# Review of a minibinder against an ACT domain-containing protein

The target was an ACT domain-containing protein from Oscillospiraceae.

Target sequence (possibly a single domain): MAIQQLTVFLENKQGKLAEITRLLAKNGIDLRALSIADTAEFGILRLIVSNTEKAKQILAADGTLVQITEVVGVRLSDRPGELADVLSALDEKQINVEYLYAFLTRSENSAYVVLRVADNAAAEETLKKSGFRLVGAEDIVS

Starting minibinder: GPEPVLFMTEDEYESIADQMTNNPKVPIRLVSATEEVRDGIVYVRMELRDRGRPSTVVVGFRPRQ

Predicted structure:
Amino acid sequence: MAIQQLTVFLENKQGKLAEITRLLAKNGIDLRALSIADTAEFGILRLIVSNTEKAKQILAADGTLVQITEVVGVRLSDRPGELADVLSALDEKQINVEYLYAFLTRSENSAYVVLRVADNAAAEETLKKSGFRLVGAEDIVS
Amino acid sequence: GPEPVLFMTEDEYESIADQMTNNPKVPIRLVSATEEVRDGIVYVRMELRDRGRPSTVVVGFRPRQ
Repeated sequence: MAIQQLTVFLENKQGKLAEITRLLAKNGIDLRALSIADTAEFGILRLIVSNTEKAKQILAADGTLVQITEVVGVRLSDRPGELADVLSALDEKQINVEYLYAFLTRSENSAYVVLRVADNAAAEETLKKSGFRLVGAEDIVS
Repeated sequence: GPEPVLFMTEDEYESIADQMTNNPKVPIRLVSATEEVRDGIVYVRMELRDRGRPSTVVVGFRPRQ
């Protein structure tokens, strides 16, 4: 069960990130994770939020370039090497990870990792068979 | 040195290019896109008009198989 990510293409201008995050907060959208890749003039903002469809509508109405991207979520304990084990399991099945990022849960000894892959079902099956715990939308909201 | 590249996935590129072309609420317009493939990566030089001002971004993605 894939997680919904917002993918935002934005100008790399002073105050733009603050503007977007403030707009979401004003509308009751909680940010769970954020990742930025940027150049001098533009960036890609990747967000995990409490209400993806509402956040998309708010950003789109504001003229922001936004889409929903489905990504795979994995819960990791704080055991060393567990992320490497996740990546190795996917590599053994020839599943390329396009990007990933992490965020901490309310549980102090775990983190969620978000992975973008071409075939979510194949990645989810592989990770389940390898004993990893997948993260769903219900886990993000709580 | 080399021009900075904003890496993304192919579907992310397709979505932004489509919105820059077809979404009237978006103030960034796609003027042209020039592709070059190198070492299995598609590089696209996007010429943009951002609220009337010309701008350029190079994006890169690995094509889906």

All structures and binding effects described here were predicted by computation, and none was measured.

1. The first variant mutated binder Asp11 to Glu and Ser15 to Leu in helix 1, and Asp50 to Glu in strand 2. Predicted binding was far weaker than for the starting design, which remained the current lead. Asp11 had formed a salt bridge with target Arg116, Ser15 had hydrogen-bonded to target Gln67, and Asp50 had sat near the like charge of target Glu11. Leucine's side chain cannot hydrogen-bond, which may have contributed, but the variant had no reliable bound model and the effects could not be separated.

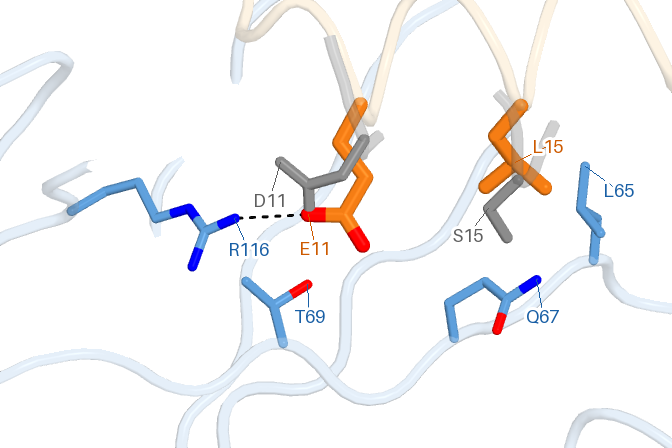
Binder Ser15 to Leu and Asp11 to Glu near target Leu65, Gln67, Thr69 and Arg116, with old side chains gray, new ones orange and target residues blue. These views use one predicted model apiece and draw its polar contacts as dashes; only those that persist from model to model count as bonds in the text.

2. Mutating Ser15 to Leu and Ile16 to Lys, both in the binder's helix 1, was predicted to diminish binding greatly, and the starting design was kept. Ile16 had rested against target Phe9. The variant could not be placed with confidence, but lysine would bring a charge to that nonpolar contact while leucine would give up the hydrogen bond to target Gln67. Either could have been costly.

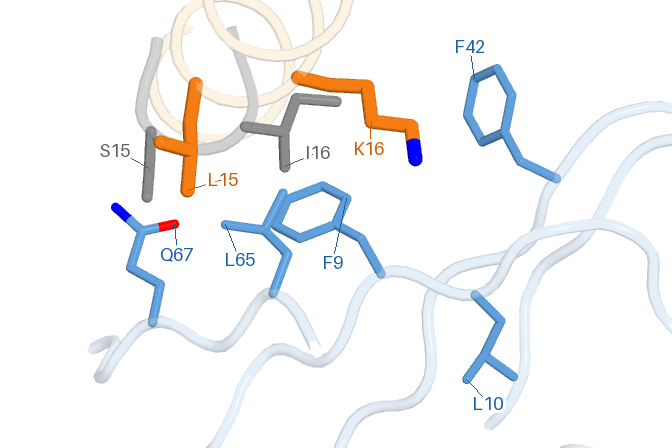
Binder Ile16 to Lys and Ser15 to Leu, with target Phe9, Phe42, Leu65 and Gln67.

3. The binder loop mutations Leu6 to Ser and Thr9 to Asp, together with Thr56 to His in strand 3, were predicted to be very harmful and were dropped. Leu6 had nestled among target Phe9, Ala37, Asp38, Gly43 and Ile44. Thr9 had touched target Glu98 and Arg116, while Thr56 had only grazed target Glu41. No dependable complex emerged. A small, polar serine would fill the leucine's site poorly, although the other mutations may have shared the blame.

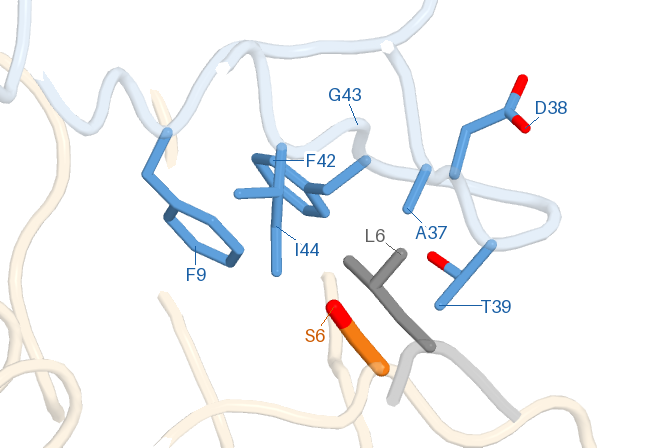
Binder Leu6 to Ser, with target residues including Phe9, Ala37, Asp38, Gly43 and Ile44.

4. Pro4 to Glu, in the binder's N-terminal loop, was predicted to boost binding, and this variant became the current lead. Glutamate kept proline's contact with target Thr39 and added a hydrogen bond to the backbone of target Ala40. Elsewhere, binder Glu12 gained a hydrogen bond to target Thr7. A flexible, polar residue probably suited this target loop because it could engage the backbone in a way that proline could not.

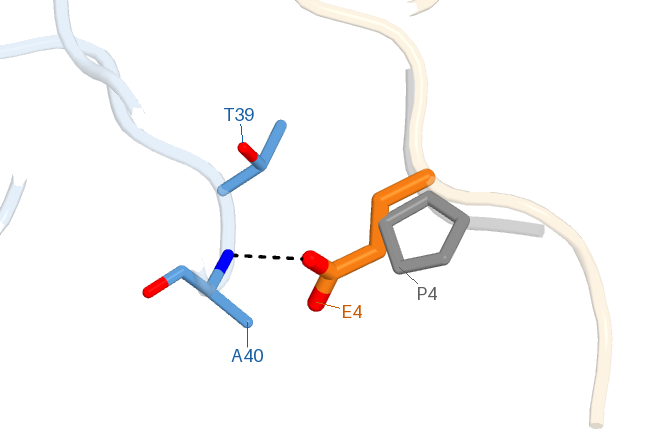
Binder Pro4 to Glu, beside target Thr39 and Ala40.

5. With Leu6 to Phe alone, in the same binder loop, predicted binding was far weaker than for the current lead, so leucine stayed. It had fitted against target Phe9, Ala37, Asp38, Phe42, Gly43 and Ile44, whereas the variant had no trustworthy position on the target. Both side chains are hydrophobic, so the result suggested a site too snug for a rigid aromatic ring.

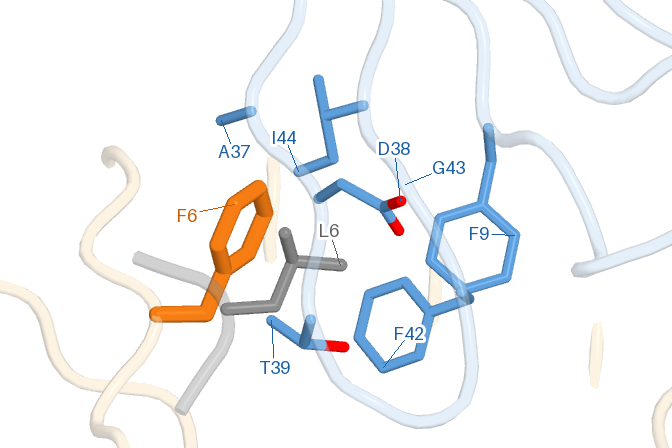
Binder Leu6 to Phe, among target residues including Phe9, Ala37, Phe42 and Ile44.

6. Binder Leu48 to Phe in strand 2 and Ser55 to Glu in strand 3 were together predicted to be helpful, and both entered the current lead. Leu48 had contacted target Phe42, and the larger ring reached target Phe9 as well. Glu55 stayed against target Phe42, but lost serine's hydrogen bond to target Glu41 and lay near the like charges of target Glu11 and Glu41. Binder Pro27 gained contact with target Gly63, while some other contacts lapsed, including the bond from binder Glu12 to target Thr7. The added aromatic packing plausibly outweighed these costs.

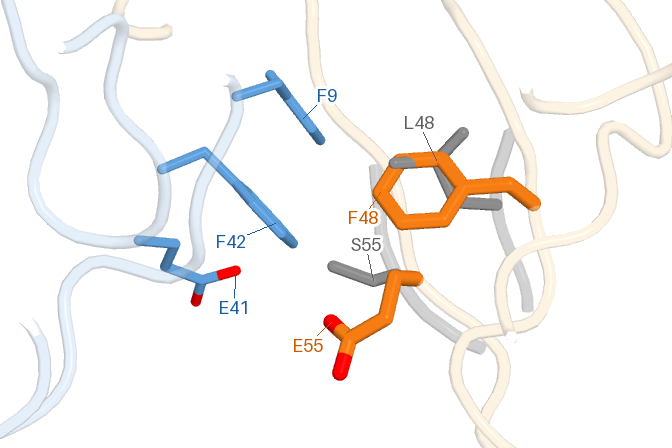
Binder Ser55 to Glu and Leu48 to Phe, with target Phe9, Glu41 and Phe42.

7. This variant combined Glu4 to Lys and Leu6 to Ile in the binder loop with Arg53 to Asn in strand 3. It was predicted to diminish binding sharply and was set aside. Glu4 had bonded to the backbone of target Ala40, Leu6 had filled the site beside target Ile44, and Arg53 had formed a salt bridge with target Glu11. With the bound arrangement uncertain, the charge reversal, the altered branching and the loss of arginine's charge all remained possible causes.

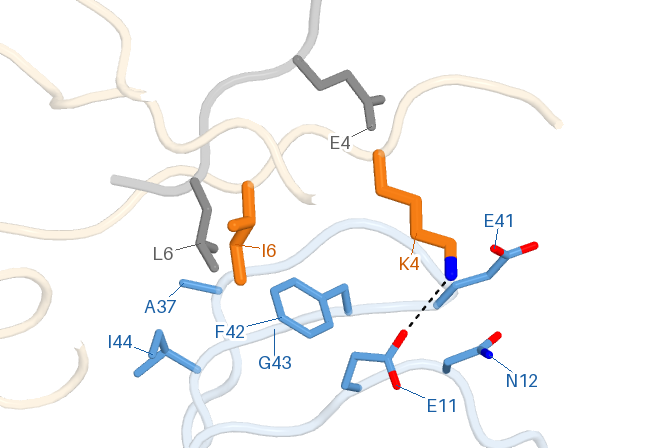
Binder Leu6 to Ile and Glu4 to Lys, with target residues including Ala37, Glu41, Phe42 and Ile44.

8. Predicted binding was weaker after Pro2 to Arg, near the binder's N terminus, and the current lead was unchanged. Neither residue made a lasting contact with the target, so the contacts did not explain the loss.

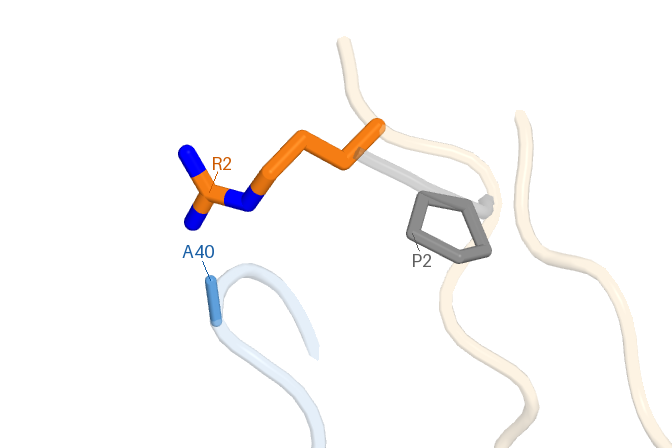
Binder Pro2 to Arg near target Ala40, with the old binder superimposed on the new pose.

9. On its own, Arg53 to Tyr in the binder's strand 3 was predicted to be very harmful, and arginine was retained. It had paired with target Glu11, whereas tyrosine found no stable partner on the target. The positive charge probably mattered both for that salt bridge and for offsetting binder Asp50 and Glu55, which lay near the same glutamate.

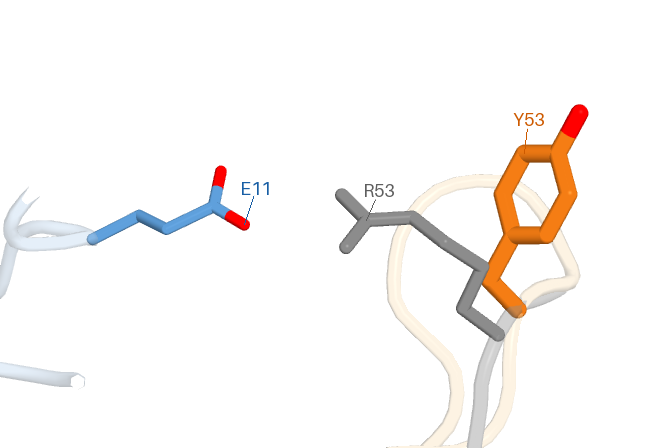
Binder Arg53 to Tyr, with target Glu11.

10. Mutating binder Phe48 to Gly made predicted binding much weaker, and the current lead stood. The ring had lain against target Phe9 and Phe42, and without it no convincing complex was obtained. Removing the side chain likely left a gap in the hydrophobic interface, and glycine may also have loosened strand 2.

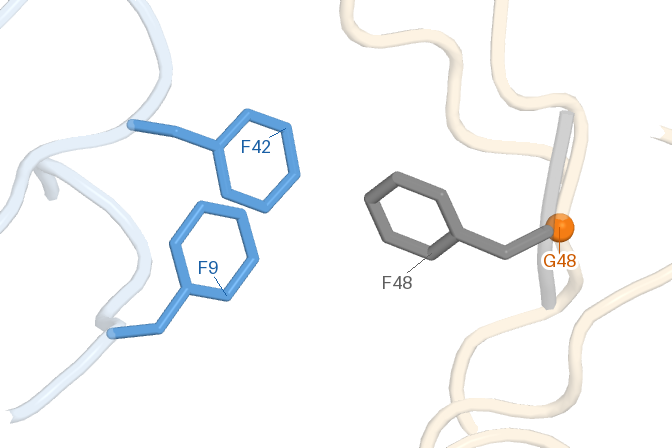
Binder Phe48 to Gly, with target Phe9 and Phe42.

11. Binder Asp11 to Phe in helix 1, paired with Val57 to Ala in strand 3, was predicted to diminish binding greatly, and neither was kept. Phenylalanine could not replace aspartate's salt bridge with target Arg116, and alanine offered less surface than valine had presented to target Phe42. The variant's placement was unreliable, and the cost of each mutation remained unknown.

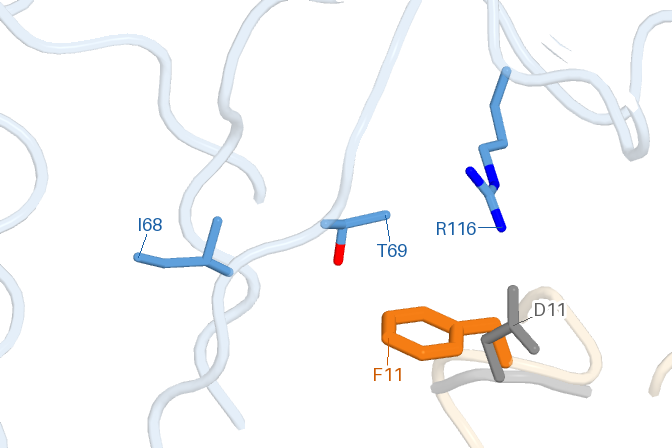
Binder Asp11 to Phe, with target Ile68, Thr69 and Arg116.

12. Phe7 to Pro and Thr9 to Ala in the binder loop, with Val57 to Leu in strand 3, gave stronger predicted binding and produced the new current lead. Position 7 only brushed target Ala37 and Arg46, before and after. Thr9 had leaned on target Glu98 and Tyr99, whereas alanine made only glancing contacts. Leu57 kept valine's contact with target Phe42 and extended to target Phe9. Binder Ile28 also met that Phe9 ring, while binder Leu6 exchanged it for target Ala37, and binder Glu55 no longer lay near target Glu11. Fuller packing around the aromatic pair was a plausible reason, but no mutation was tested alone.

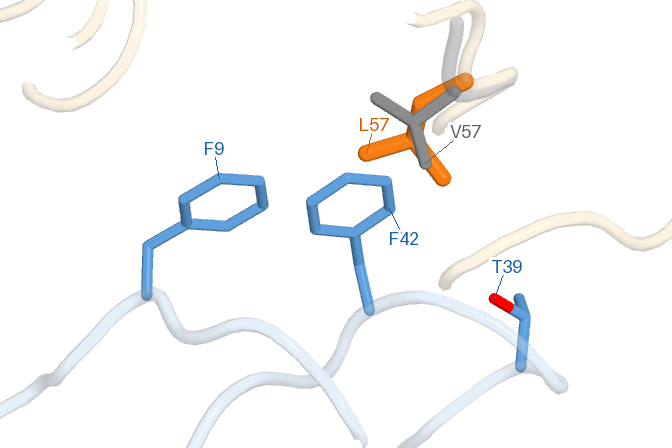
Binder Val57 to Leu, with target Phe9, Thr39 and Phe42.

13. Binder Ile16 to Leu in helix 1, Pro27 to Arg in a loop and Phe48 to Leu in strand 2 were jointly predicted to be very harmful and were discarded. Leu16 preserved the contacts with target Phe9 and Leu65. Arg27 merely skimmed target Asp62 and Gly63, where proline had sat against the glycine. Leu48 lost target Phe9 and scarcely reached target Phe42, and binder Ile28 lost its Phe9 contact too. Thinner coverage of these rings probably contributed.

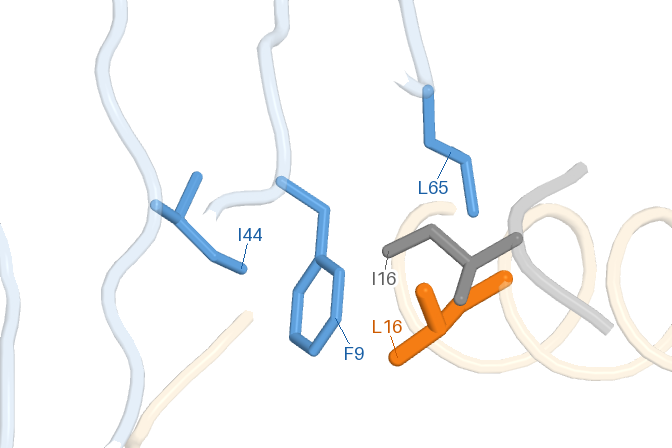
Binder Ile16 to Leu, with target Phe9, Ile44 and Leu65.

14. The binder loop mutations Leu6 to Phe, Ala9 to Gln and Arg64 to Trp left predicted binding far weaker, so none was carried forward. Leu6 had occupied its site by target Ala37 and Ile44, and Ala9 had hardly engaged the target. Arg64 had formed a salt bridge with target Glu98 and touched target Ala118, though near the like charge of target Arg116. The new contacts could not be established. Phenylalanine at position 6 had already fared badly alone, and removing the salt bridge may have added to the damage.

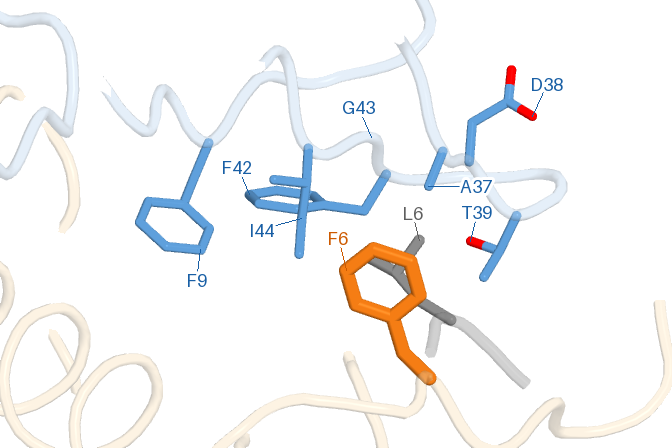
Binder Leu6 to Phe, with target residues including Ala37, Asp38, Thr39, Gly43 and Ile44.

15. Glu12 to Gln, in the binder's helix 1, was predicted to diminish binding severely, and glutamate stayed. It had formed a salt bridge with target Arg46, hydrogen-bonded to target Tyr99, and lain against both that tyrosine and target Thr7. Glutamine has nearly the same shape, yet gave no credible bound model, which pointed to the negative charge as the important feature.

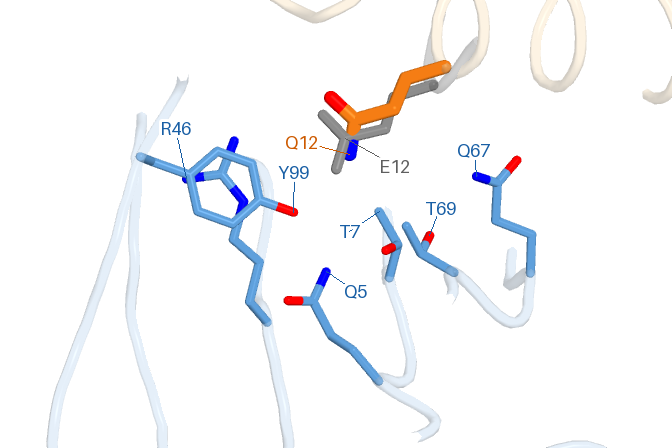
Binder Glu12 to Gln, with target residues including Thr7, Arg46 and Tyr99.

16. Phe61 to Tyr, in the binder's strand 3, was predicted to be harmless but offered no clear gain, so the current lead was kept. Neither ring engaged the target consistently, which probably explained why an added hydroxyl mattered so little.

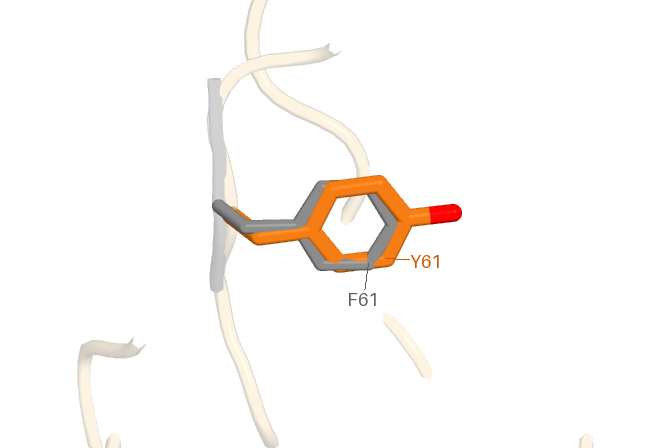
Binder Phe61 to Tyr, with no target residue close enough to be drawn.

17. With Phe48 to Val in the binder's strand 2, predicted binding was weaker, and phenylalanine was retained. Valine lost target Phe9 and made only faint contact with target Phe42, and binder Pro27 lost target Gly63. New contacts from binder Leu6 to target Phe9, and from binder Glu12 to target Thr7 and Ile44, apparently did not compensate. The loss was milder than with glycine, consistent with a preference for hydrophobic bulk here.

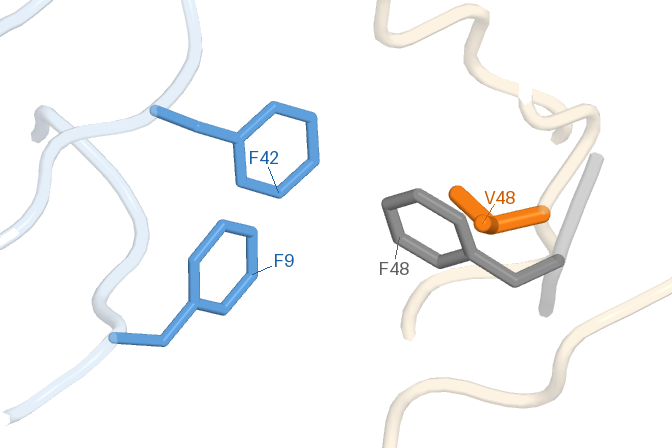
Binder Phe48 to Val, with target Phe9 and Phe42.

18. Gly60 to Ala, in the binder's strand 3, left predicted binding about the same and was not adopted. Neither residue had a persistent target contact. Binder Phe48 lost its contact with target Phe9, and binder Arg64 its salt bridge with target Glu98, a caution against reading too much into any single modelled contact.

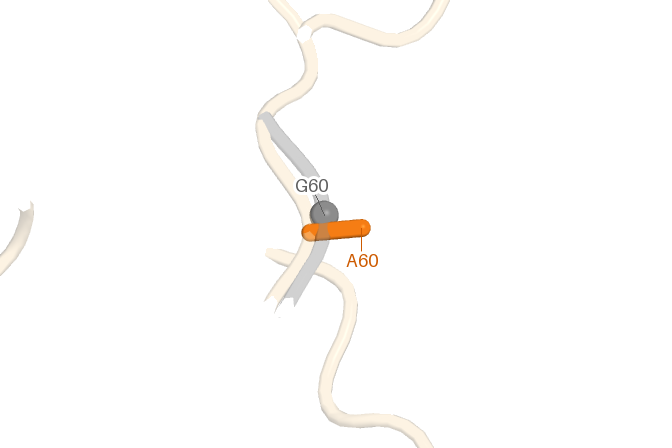
Binder Gly60 to Ala, with no target residue near enough to show.

The best design overall was variant 12, whose modelled interface was confident and whose predicted binding was far stronger than that of the starting design. It carried Pro4 to Glu, Phe7 to Pro, Thr9 to Ala, Leu48 to Phe, Ser55 to Glu and Val57 to Leu.

Final sequence: GPEEVLPMAEDEYESIADQMTNNPKVPIRLVSATEEVRDGIVYVRMEFRDRGRPETLVVGFRPRQ

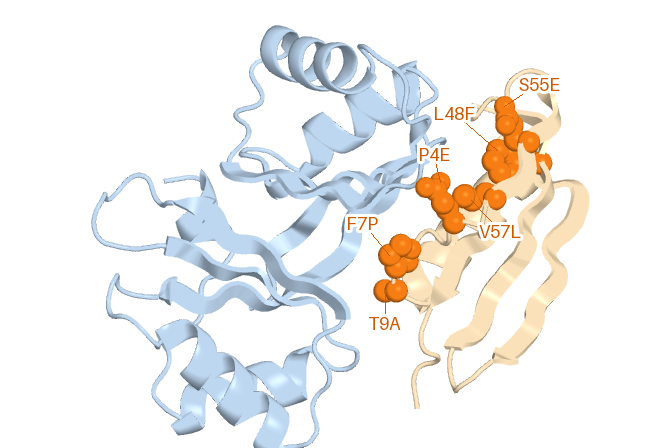
The whole final complex, with the target pale blue, the binder pale orange and the side chains that differ from the start as orange spheres.

The predictions favored a binder that covered target Phe9, Phe42, Ile44 and Leu65 with well-fitted hydrophobic side chains. On the binder, the clearest preferences were leucine at position 6 and a large aromatic at 48. Leu57 also spanned the target's two rings, though it arrived with other mutations, and binder Met8, Ile16, Met20, Val26 and Ile28 completed the nonpolar surface.

Around that surface, the predictions favored a negative charge at binder position 12 facing target Arg46, and glutamate at position 4 by the backbone of target Ala40. Arginine was preferred to tyrosine at binder position 53, although its salt bridge with target Glu11 was not among the final design's main contacts. Binder Asp11, Ser15 and Arg64 offered polar partners to target Arg116, Gln67 and Glu98, respectively, but were only mutated in combinations. The binder changes to avoid, on these predictions, were phenylalanine at position 6, a smaller side chain at 48, loss of charge at 12 or 53 and, for unexplained reasons, arginine at 2.